# Shaping a helical minibinder against a DUF3365 domain

An aspartate sits at the very end of a helix, just before the chain turns through a pair of glycines. It is a landmark on our target, a DUF3365 domain-containing protein from Halieaceae.

Target sequence: MRKIYTVLSLITCAVAANSNFAATPDQEVLIAEAQGLVNAFAGRLKPELKQALSDGGPTLAIEVCASQAPKIADALAAESGWSVSRVSLKERNATRAKADDWERAVLEEFDQRAAAGEPPPAINTSDIRNGQFRYMQAQGVEGVCLLCHGEELSEEVRTSLEQYYPDDMATGYSLGQVRGAISLSREF

Starting binder, 85 residues in three helices: MLSEEERAEIMALIRRLRREIAAAFDEMEAVEARGERVSRALARRFRDLVLERFAAQRLIYERGGYRDGKRENRREFNRIYFGEQ

Structure prediction before any mutation:
Amino acid sequence: MRKIYTVLSLITCAVAANSNFAATPDQEVLIAEAQGLVNAFAGRLKPELKQALSDGGPTLAIEVCASQAPKIADALAAESGWSVSRVSLKERNATRAKADDWERAVLEEFDQRAAAGEPPPAINTSDIRNGQFRYMQAQGVEGVCLLCHGEELSEEVRTSLEQYYPDDMATGYSLGQVRGAISLSREF
Amino acid sequence: MLSEEERAEIMALIRRLRREIAAAFDEMEAVEARGERVSRALARRFRDLVLERFAAQRLIYERGGYRDGKRENRREFNRIYFGEQ
Repeated sequence: MRKIYTVLSLITCAVAANSNFAATPDQEVLIAEAQGLVNAFAGRLKPELKQALSDGGPTLAIEVCASQAPKIADALAAESGWSVSRVSLKERNATRAKADDWERAVLEEFDQRAAAGEPPPAINTSDIRNGQFRYMQAQGVEGVCLLCHGEELSEEVRTSLEQYYPDDMATGYSLGQVRGAISLSREF
Repeated sequence: MLSEEERAEIMALIRRLRREIAAAFDEMEAVEARGERVSRALARRFRDLVLERFAAQRLIYERGGYRDGKRENRREFNRIYFGEQ
């Protein structure tokens, strides 16, 4: 009596060949990563701005911002694989801060939310389109910003802006307005 | 020209204002970190401290025999009075 079960080794291992090219990333994870990059940017820039304001006031702060903010943005982009930029409807840096059509629409929404009383630090939005996740965090006019972004600028500030931001448009703000945003994107 | 005593008094004022500016900056940063709006009073206090600090430093330039406050002169001032590079 023969009880040989010929077990054909069917390779049932076609199992989880999940290439996942169509899988949407977890949006909560992407938002958390984006918020982490916003915090890292501020955490790197603010200590330098604080020291510059203490040592040489708003004119030294303008010099530090002009030299360091782009370097910090580029470093974070290289470290994370995200696109990291600052955008505005009234650019201070005409070449690096120009908003695209979607960013302009978001900045207009941000202006409306701030005008309705939302504090700018709490104003953000995200979107997923065409395999790209985008996140924007409003940058408000804080007390320190009025020295360089306000309606009345000292002669020293005006001269420094002409040197570092010759196409500057980012003045005439009041406290609590949105002056721009940090714009982040990642492809998936 | 400023006397040694006058210069020392102005420098003492500048050092105090630098500390107060830093403290006000930290206070504003803490408010913003909570997602809140900096009050008008706090923003104005910070602005006035910075303006007073600049006015004091301008006195050193104008009455202390320093040249106009070009960037090089600002770096030299910081090197001499704060031990900066």

All structures and binding effects here are computed, and confirming them would take experiments. Each round mutates the incumbent, the best design so far, and every mutation is on the binder.

## 1. Q57→F

Q57 lies on helix 2. The starting binder has no reliable placement on the target, so its residues have no known partners. Q57→F may make it a weaker binder. The variant's placement is also uncertain, leaving the loss unexplained.

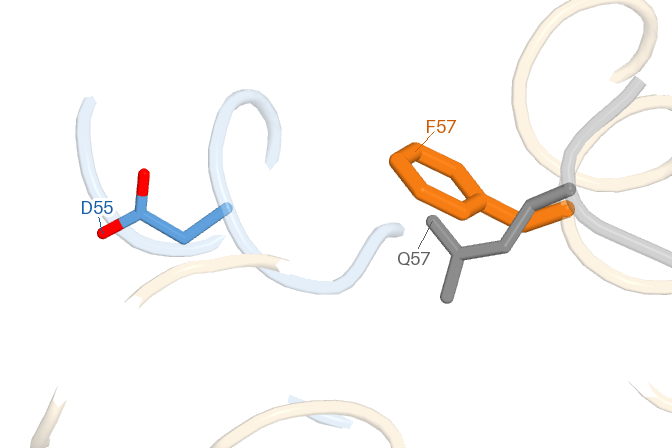
Q57→F near target D55, with the old side chain gray, the new one orange and target residues blue. Only one of the repeated predictions is pictured each time, with dashes for its possible hydrogen bonds; the text follows the consensus of the predictions, so the two can differ.

## 2. R18→V + F25→E

Both residues belong to helix 1. The predicted binding call is a loss. The mutations remove a positive charge and trade an aromatic ring for an acid, but no trustworthy pose shows which matters.

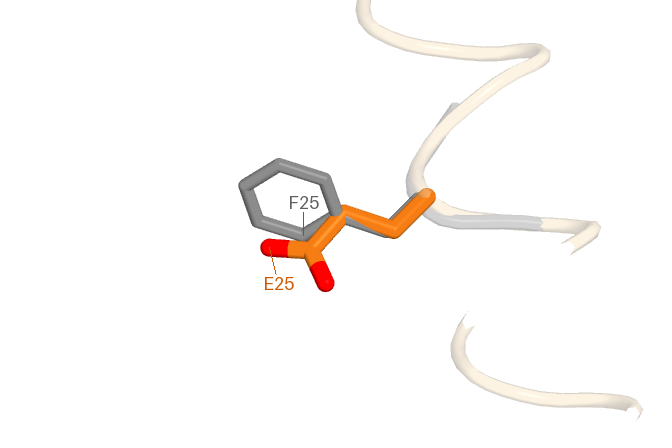
F25→E, with the old binder overlaid on the new pose and no target residue near enough to draw.

## 3. V50→S + R74→D

Helix 2 gains a hydroxyl and helix 3 has a charge reversed. Relative to the incumbent, the pair weakens the predicted association. Docking remains unresolved and offers no reason.

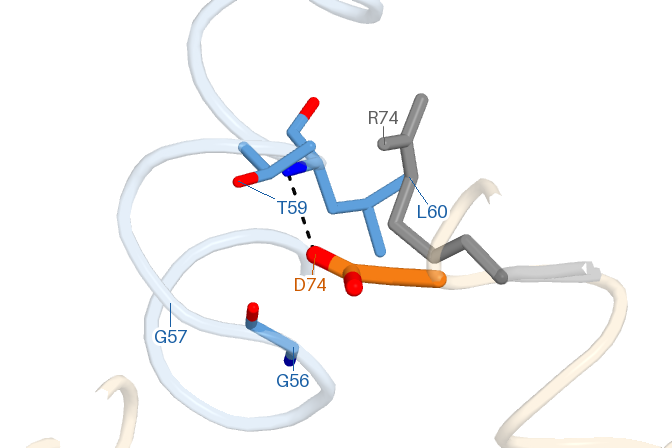
R74→D near target G56, G57, T59 and L60, with the old binder overlaid on the new pose.

## 4. F25→I + R47→K

These mutations keep a hydrophobe on helix 1 and a positive charge on helix 2. They may render the binder less potent. Again, there are no dependable contacts to interpret.

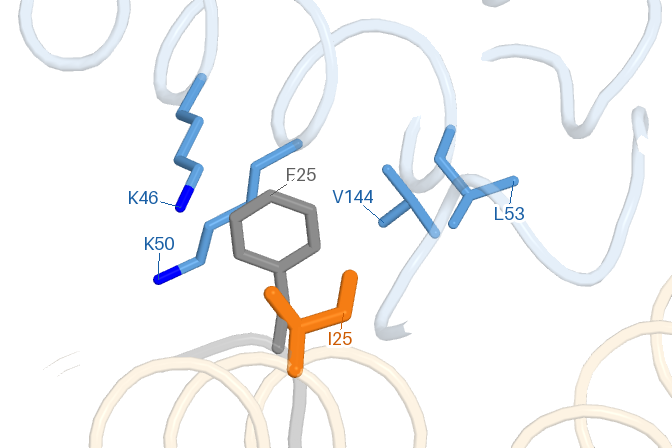
F25→I near target K46, K50, L53 and V144.

## 5. F25→W

The aromatic side chain on helix 1 grows. The computed call is essentially no change. Tryptophan alone does not settle the pose, and the starting design stays.

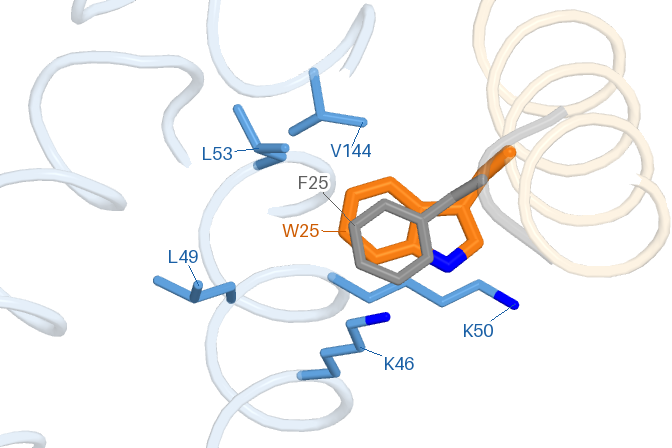
F25→W near target K46, L49, K50, L53 and V144.

## 6. D26→K + F54→M

A charge flips on helix 1, and a ring on helix 2 becomes a flexible chain. The modelled association weakens. With placement still uncertain, the cause is unknown.

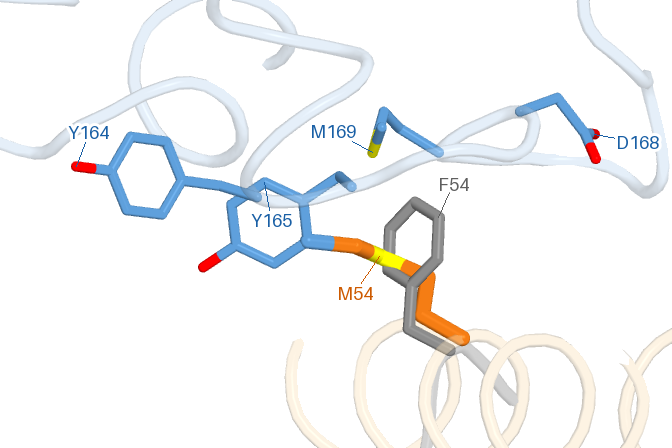
F54→M near target Y164, Y165, D168 and M169, with the old binder overlaid on the new pose.

## 7. I21→V + F25→W + R40→E

Two mutations fall on helix 1 and one on helix 2, all at positions without known partners. Together they may make the binder more potent, and this design becomes the incumbent.

A credible pose emerges. W25 rests against target K50, L53 and V144, E40 grazes target L175, and V21 has no consistent partner. A broad indole suits those hydrophobic side chains and the lysine's hydrocarbon stem. Since W25 alone was neutral, the gain apparently needs at least one companion mutation.

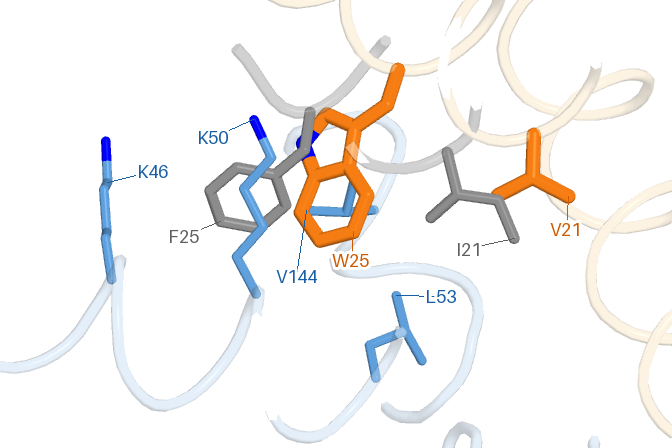
F25→W and I21→V with target K46, K50, L53 and V144.

## 8. L51→N + F54→G

On helix 2, L51 brushes target S154, while F54 covers target D55, G56 and G57. The predicted call is a gain, and both mutations carry forward.

N51 still brushes the serine, and G54 makes no lasting contact. Binder R18 and R53 now hydrogen-bond to the backbone of target S54 and L53, respectively, and R74 pairs with target E156. Helix 3 gives up contacts with target D55, G56 and L60. Removing the ring may let the binder reseat around the turn, although the two mutations are not separated.

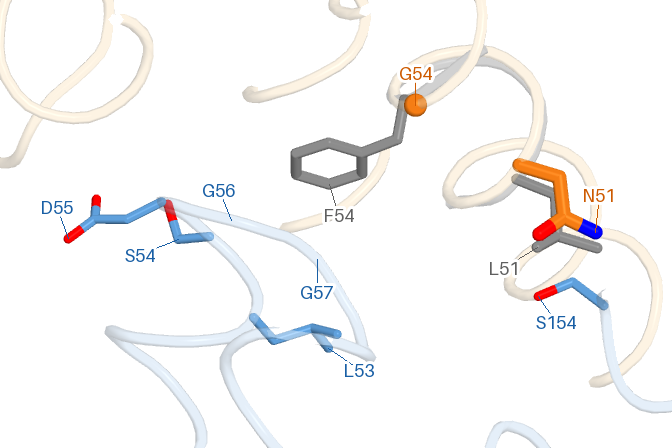
F54→G and L51→N with target L53, S54, D55, G56, G57 and S154.

## 9. R37→I + R47→F + E84→I

In the loops, R37 leans on target L175 and E84 on target Q51. R47, on helix 2, contacts target L147 and forms a salt bridge with target E152. Predicted association weakens sharply.

The pose becomes unreliable. Arginine offers both a hydrocarbon stem and a charged tip, and hydrophobic replacements may supply only half of what is needed.

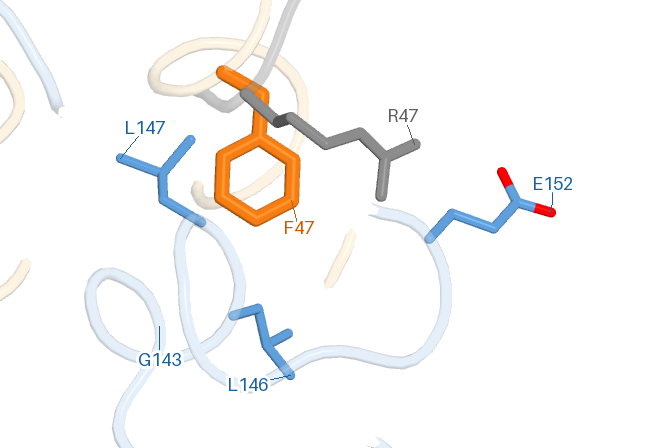
R47→F with target G143, L146, L147 and E152.

## 10. R18→L + F82→V

R18 hydrogen-bonds to both the side chain and backbone of target S54, while F82, on helix 3, has no regular partner. The pair may leave the binder less potent.

No firm placement survives. Leucine's side chain cannot donate hydrogen bonds, a plausible cause, though F82 could matter to the binder's own fold.

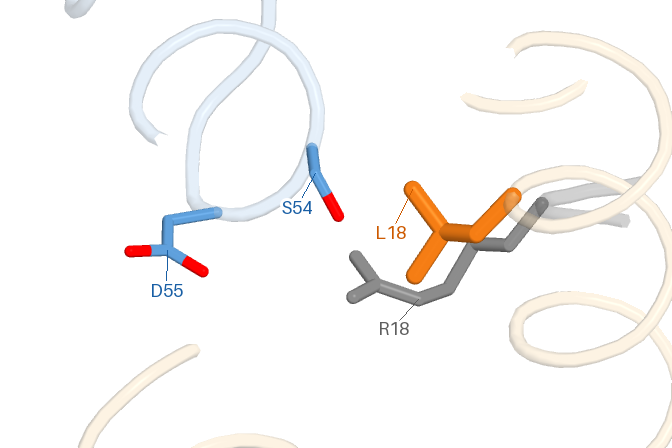
R18→L with target S54 and D55.

## 11. R18→M + E29→T + A43→K

R18 holds target S54, and E29, also on helix 1, pairs with target K50. A43, on helix 2, lightly contacts target L146 and L175. The computed call is a large loss.

Docking is again uncertain. Methionine approaches arginine's length but lacks its donors, threonine cannot keep the salt bridge, and lysine may crowd the leucines. Any of these could contribute.

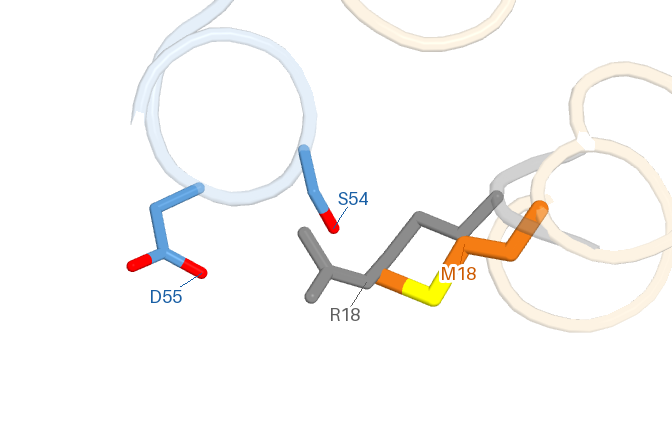
R18→M with target S54 and D55, the variant overlaid on the earlier pose.

## 12. W25→Y + D26→A + R53→L

W25 lies against target K50, L53 and V144, and D26 skims target K50. Binder R53, on helix 2, bonds to the backbone of target L53. Modelled association drops steeply.

The variant has no dependable pose. Tyrosine's smaller, more polar ring may cover the hydrophobic patch poorly, but three simultaneous mutations prevent a firm assignment.

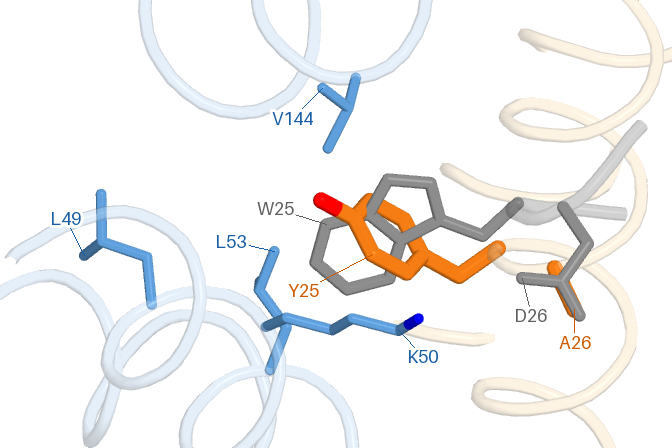
W25→Y and D26→A with target L49, K50, L53 and V144.

## 13. V50→A + D68→R

V50 presses against target P58 and L147, while loop residue D68 makes no steady contact. The pair may render the binder far more potent, and both mutations are kept.

The pose shifts. A50 retains target L147, and R68 finds no partner. Binder V21 now reaches target L53, W25 adds target L49, and E40 takes over from R37 against target L175. Hydrogen bonds from E32 and R53 to the backbone of target G143 and L53 lapse. A smaller hydrophobe may let the helices sit closer, though an indirect effect of R68 remains possible.

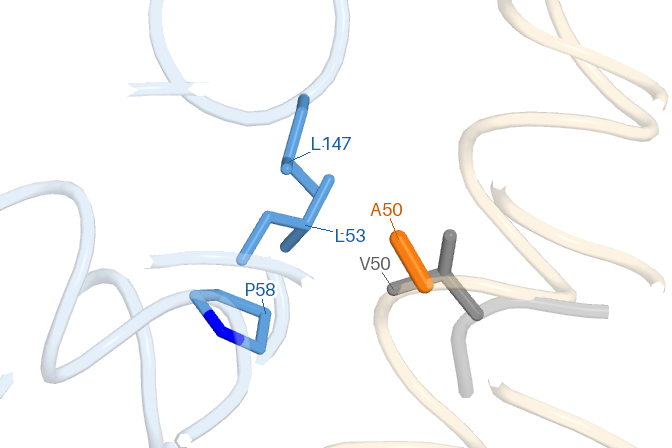
V50→A with target L53, P58 and L147.

## 14. D26→Y + R47→E

D26 forms a salt bridge with target K50, and R47 engages target L147 and E152. The predicted call is a large loss.

The binder adopts a different pose, with Y26 on target A78 and E47 paired with target R96 but close to acidic target D74. Both original salt bridges are gone, and repulsion from target E152 may disfavor the former site.

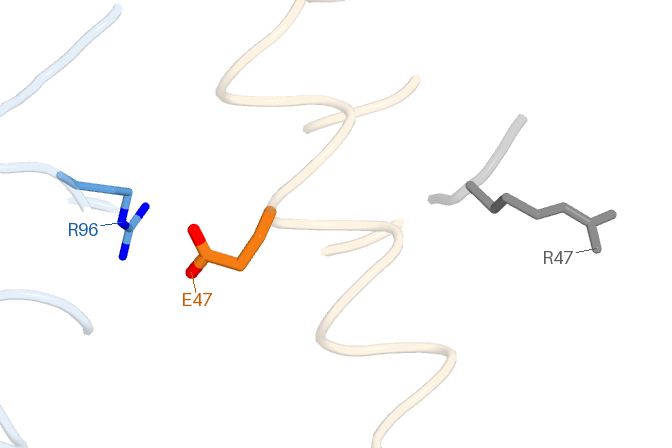
R47→E with target R96, the old binder overlaid on the new pose.

## 15. R53→L

Binder R53 now hydrogen-bonds to the backbone of target S54 and D55. Relative to the incumbent, leucine strengthens the predicted association and is retained.

The leucine only skims target L53 and S54. However, binder Q57 takes over the backbone bonds, and E32 regains target G143. E29 loses target K50, and E40 and A43 loosen from target L175. The benefit probably comes from neighbors rearranging. It also suggests that round 12 owed its loss to the other mutations or to its earlier pose.

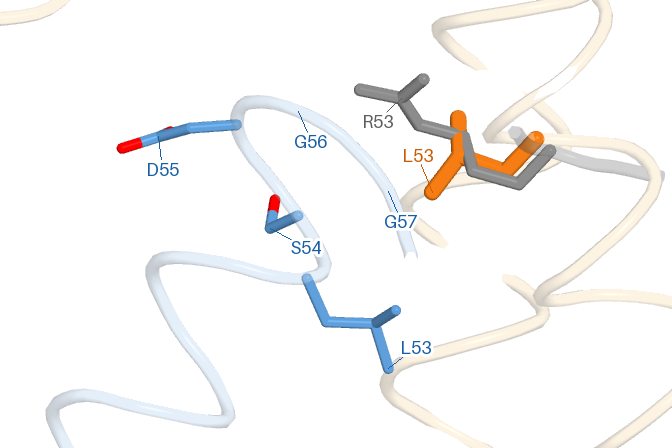
R53→L with target L53, S54, D55, G56 and G57.

## 16. E29→K + E32→Q + R74→M

E29 pairs with target K46. E32, further along helix 1, bonds to the backbone of target G143 while lying against the like-charged target E142. R74 bonds to the backbone of target G56 and contacts target L60. The trio may make the binder far less potent.

The pose loses definition. Any relief from neutralizing E32 is presumably outweighed by placing lysine opposite lysine, by removing R74's donors, or by both.

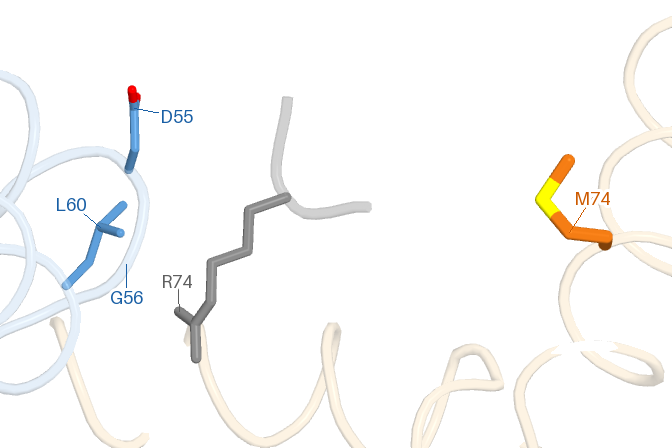
R74→M with target D55, G56 and L60, the variant overlaid on the earlier pose.

## 17. F46→I + R47→I + Q57→L

All three sit on helix 2. F46 spans target L53, V144 and L147, and R47 engages target L147 and E152. Q57 bonds to the backbone of target S54, D55 and G57. The computed call is a large loss.

I46 reaches only target V144, I47 contacts target L146 and L147 without a salt bridge, and L57 touches only target G56. Binder M28 also leaves target G143. Shorter aliphatic chains seem to cover too little surface to repay the lost polar contacts.

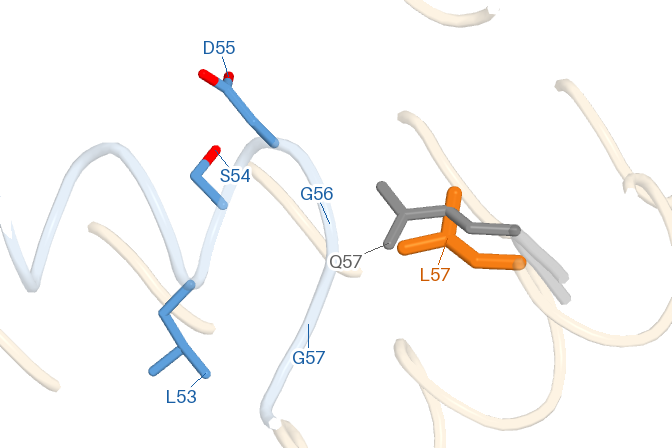
Q57→L with target L53, S54, D55, G56 and G57.

## 18. V31→I + Q57→F + E84→I

V31, on helix 1, has no stable target contact. Q57 bonds to the backbone around the target's glycine turn, and E84 sits near the like-charged target D55. Predicted association strengthens, and all three are kept.

F57 lies across target S54, D55 and G56, I84 contacts target D55, and I31 stays off the interface. R47 adds target L146 but loses target E152, E29 loses target K46, and R74 trades its backbone bond for a salt bridge with target E63. A flat ring on exposed backbone and relief of charge repulsion could both help. Q57→F lost in round 1 and E84→I was part of round 9's loss, so context evidently matters.

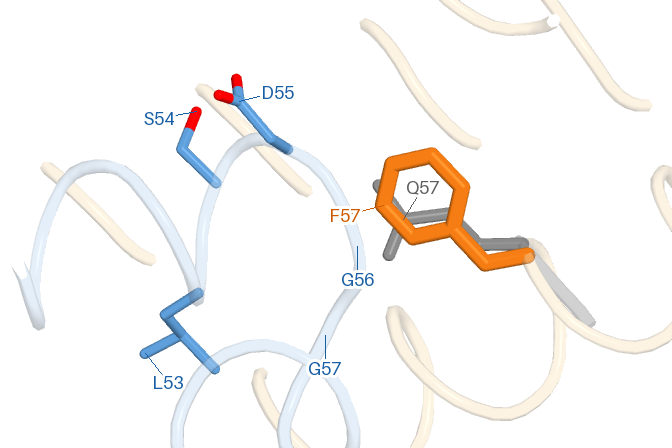
Q57→F with target L53, S54, D55, G56 and G57.

## What this target wants

The round 18 design is the overall best, with a confidently modelled interface and far better predicted binding than the start.

Final sequence: MLSEEERAEIMALIRRLRREVAAAWDEMEAIEARGERVSEALARRFRDLANELGAAFRLIYERGGYRRGKRENRREFNRIYFGIQ

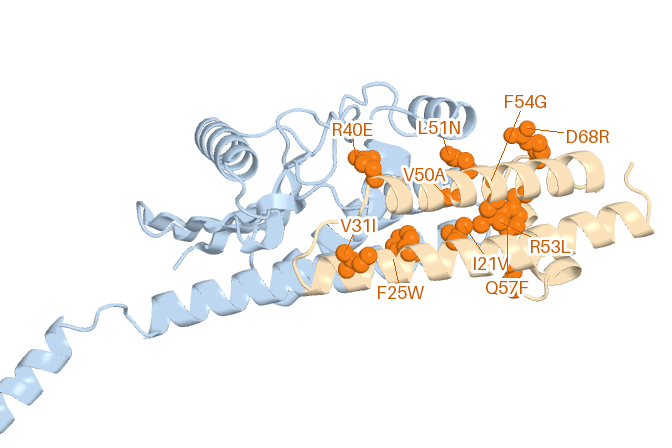
The final complex, with the target pale blue, the binder pale orange and side chains that differ from the start as orange spheres.

The predictions favor a hydrophobic center over target L49, L53, V144 and L147. The binder covers it with large aromatics at W25 and F46, smaller hydrophobes at V21 and A50, and M28 alongside. Near the target's glycine turn, they favor glycine at binder position 54, leucine at 53, an aromatic at 57 and an uncharged residue at 84.

Around this center, binder R18 hydrogen-bonds to target S54 and pairs with target D55, whose backbone also bonds to binder N78. Binder D26, R58 and R74 pair with target K50, E156 and E63, respectively. Binder N51 bonds to target S154, and R47 lays its long side chain against target L146 and L147.

The predictions argue against replacing R18, D26, R47 or R74, shrinking the central aromatics, or facing target K46 and K50 with positive charges. Most of this evidence comes from combined mutations, so it supports the overall pattern more firmly than any single substitution.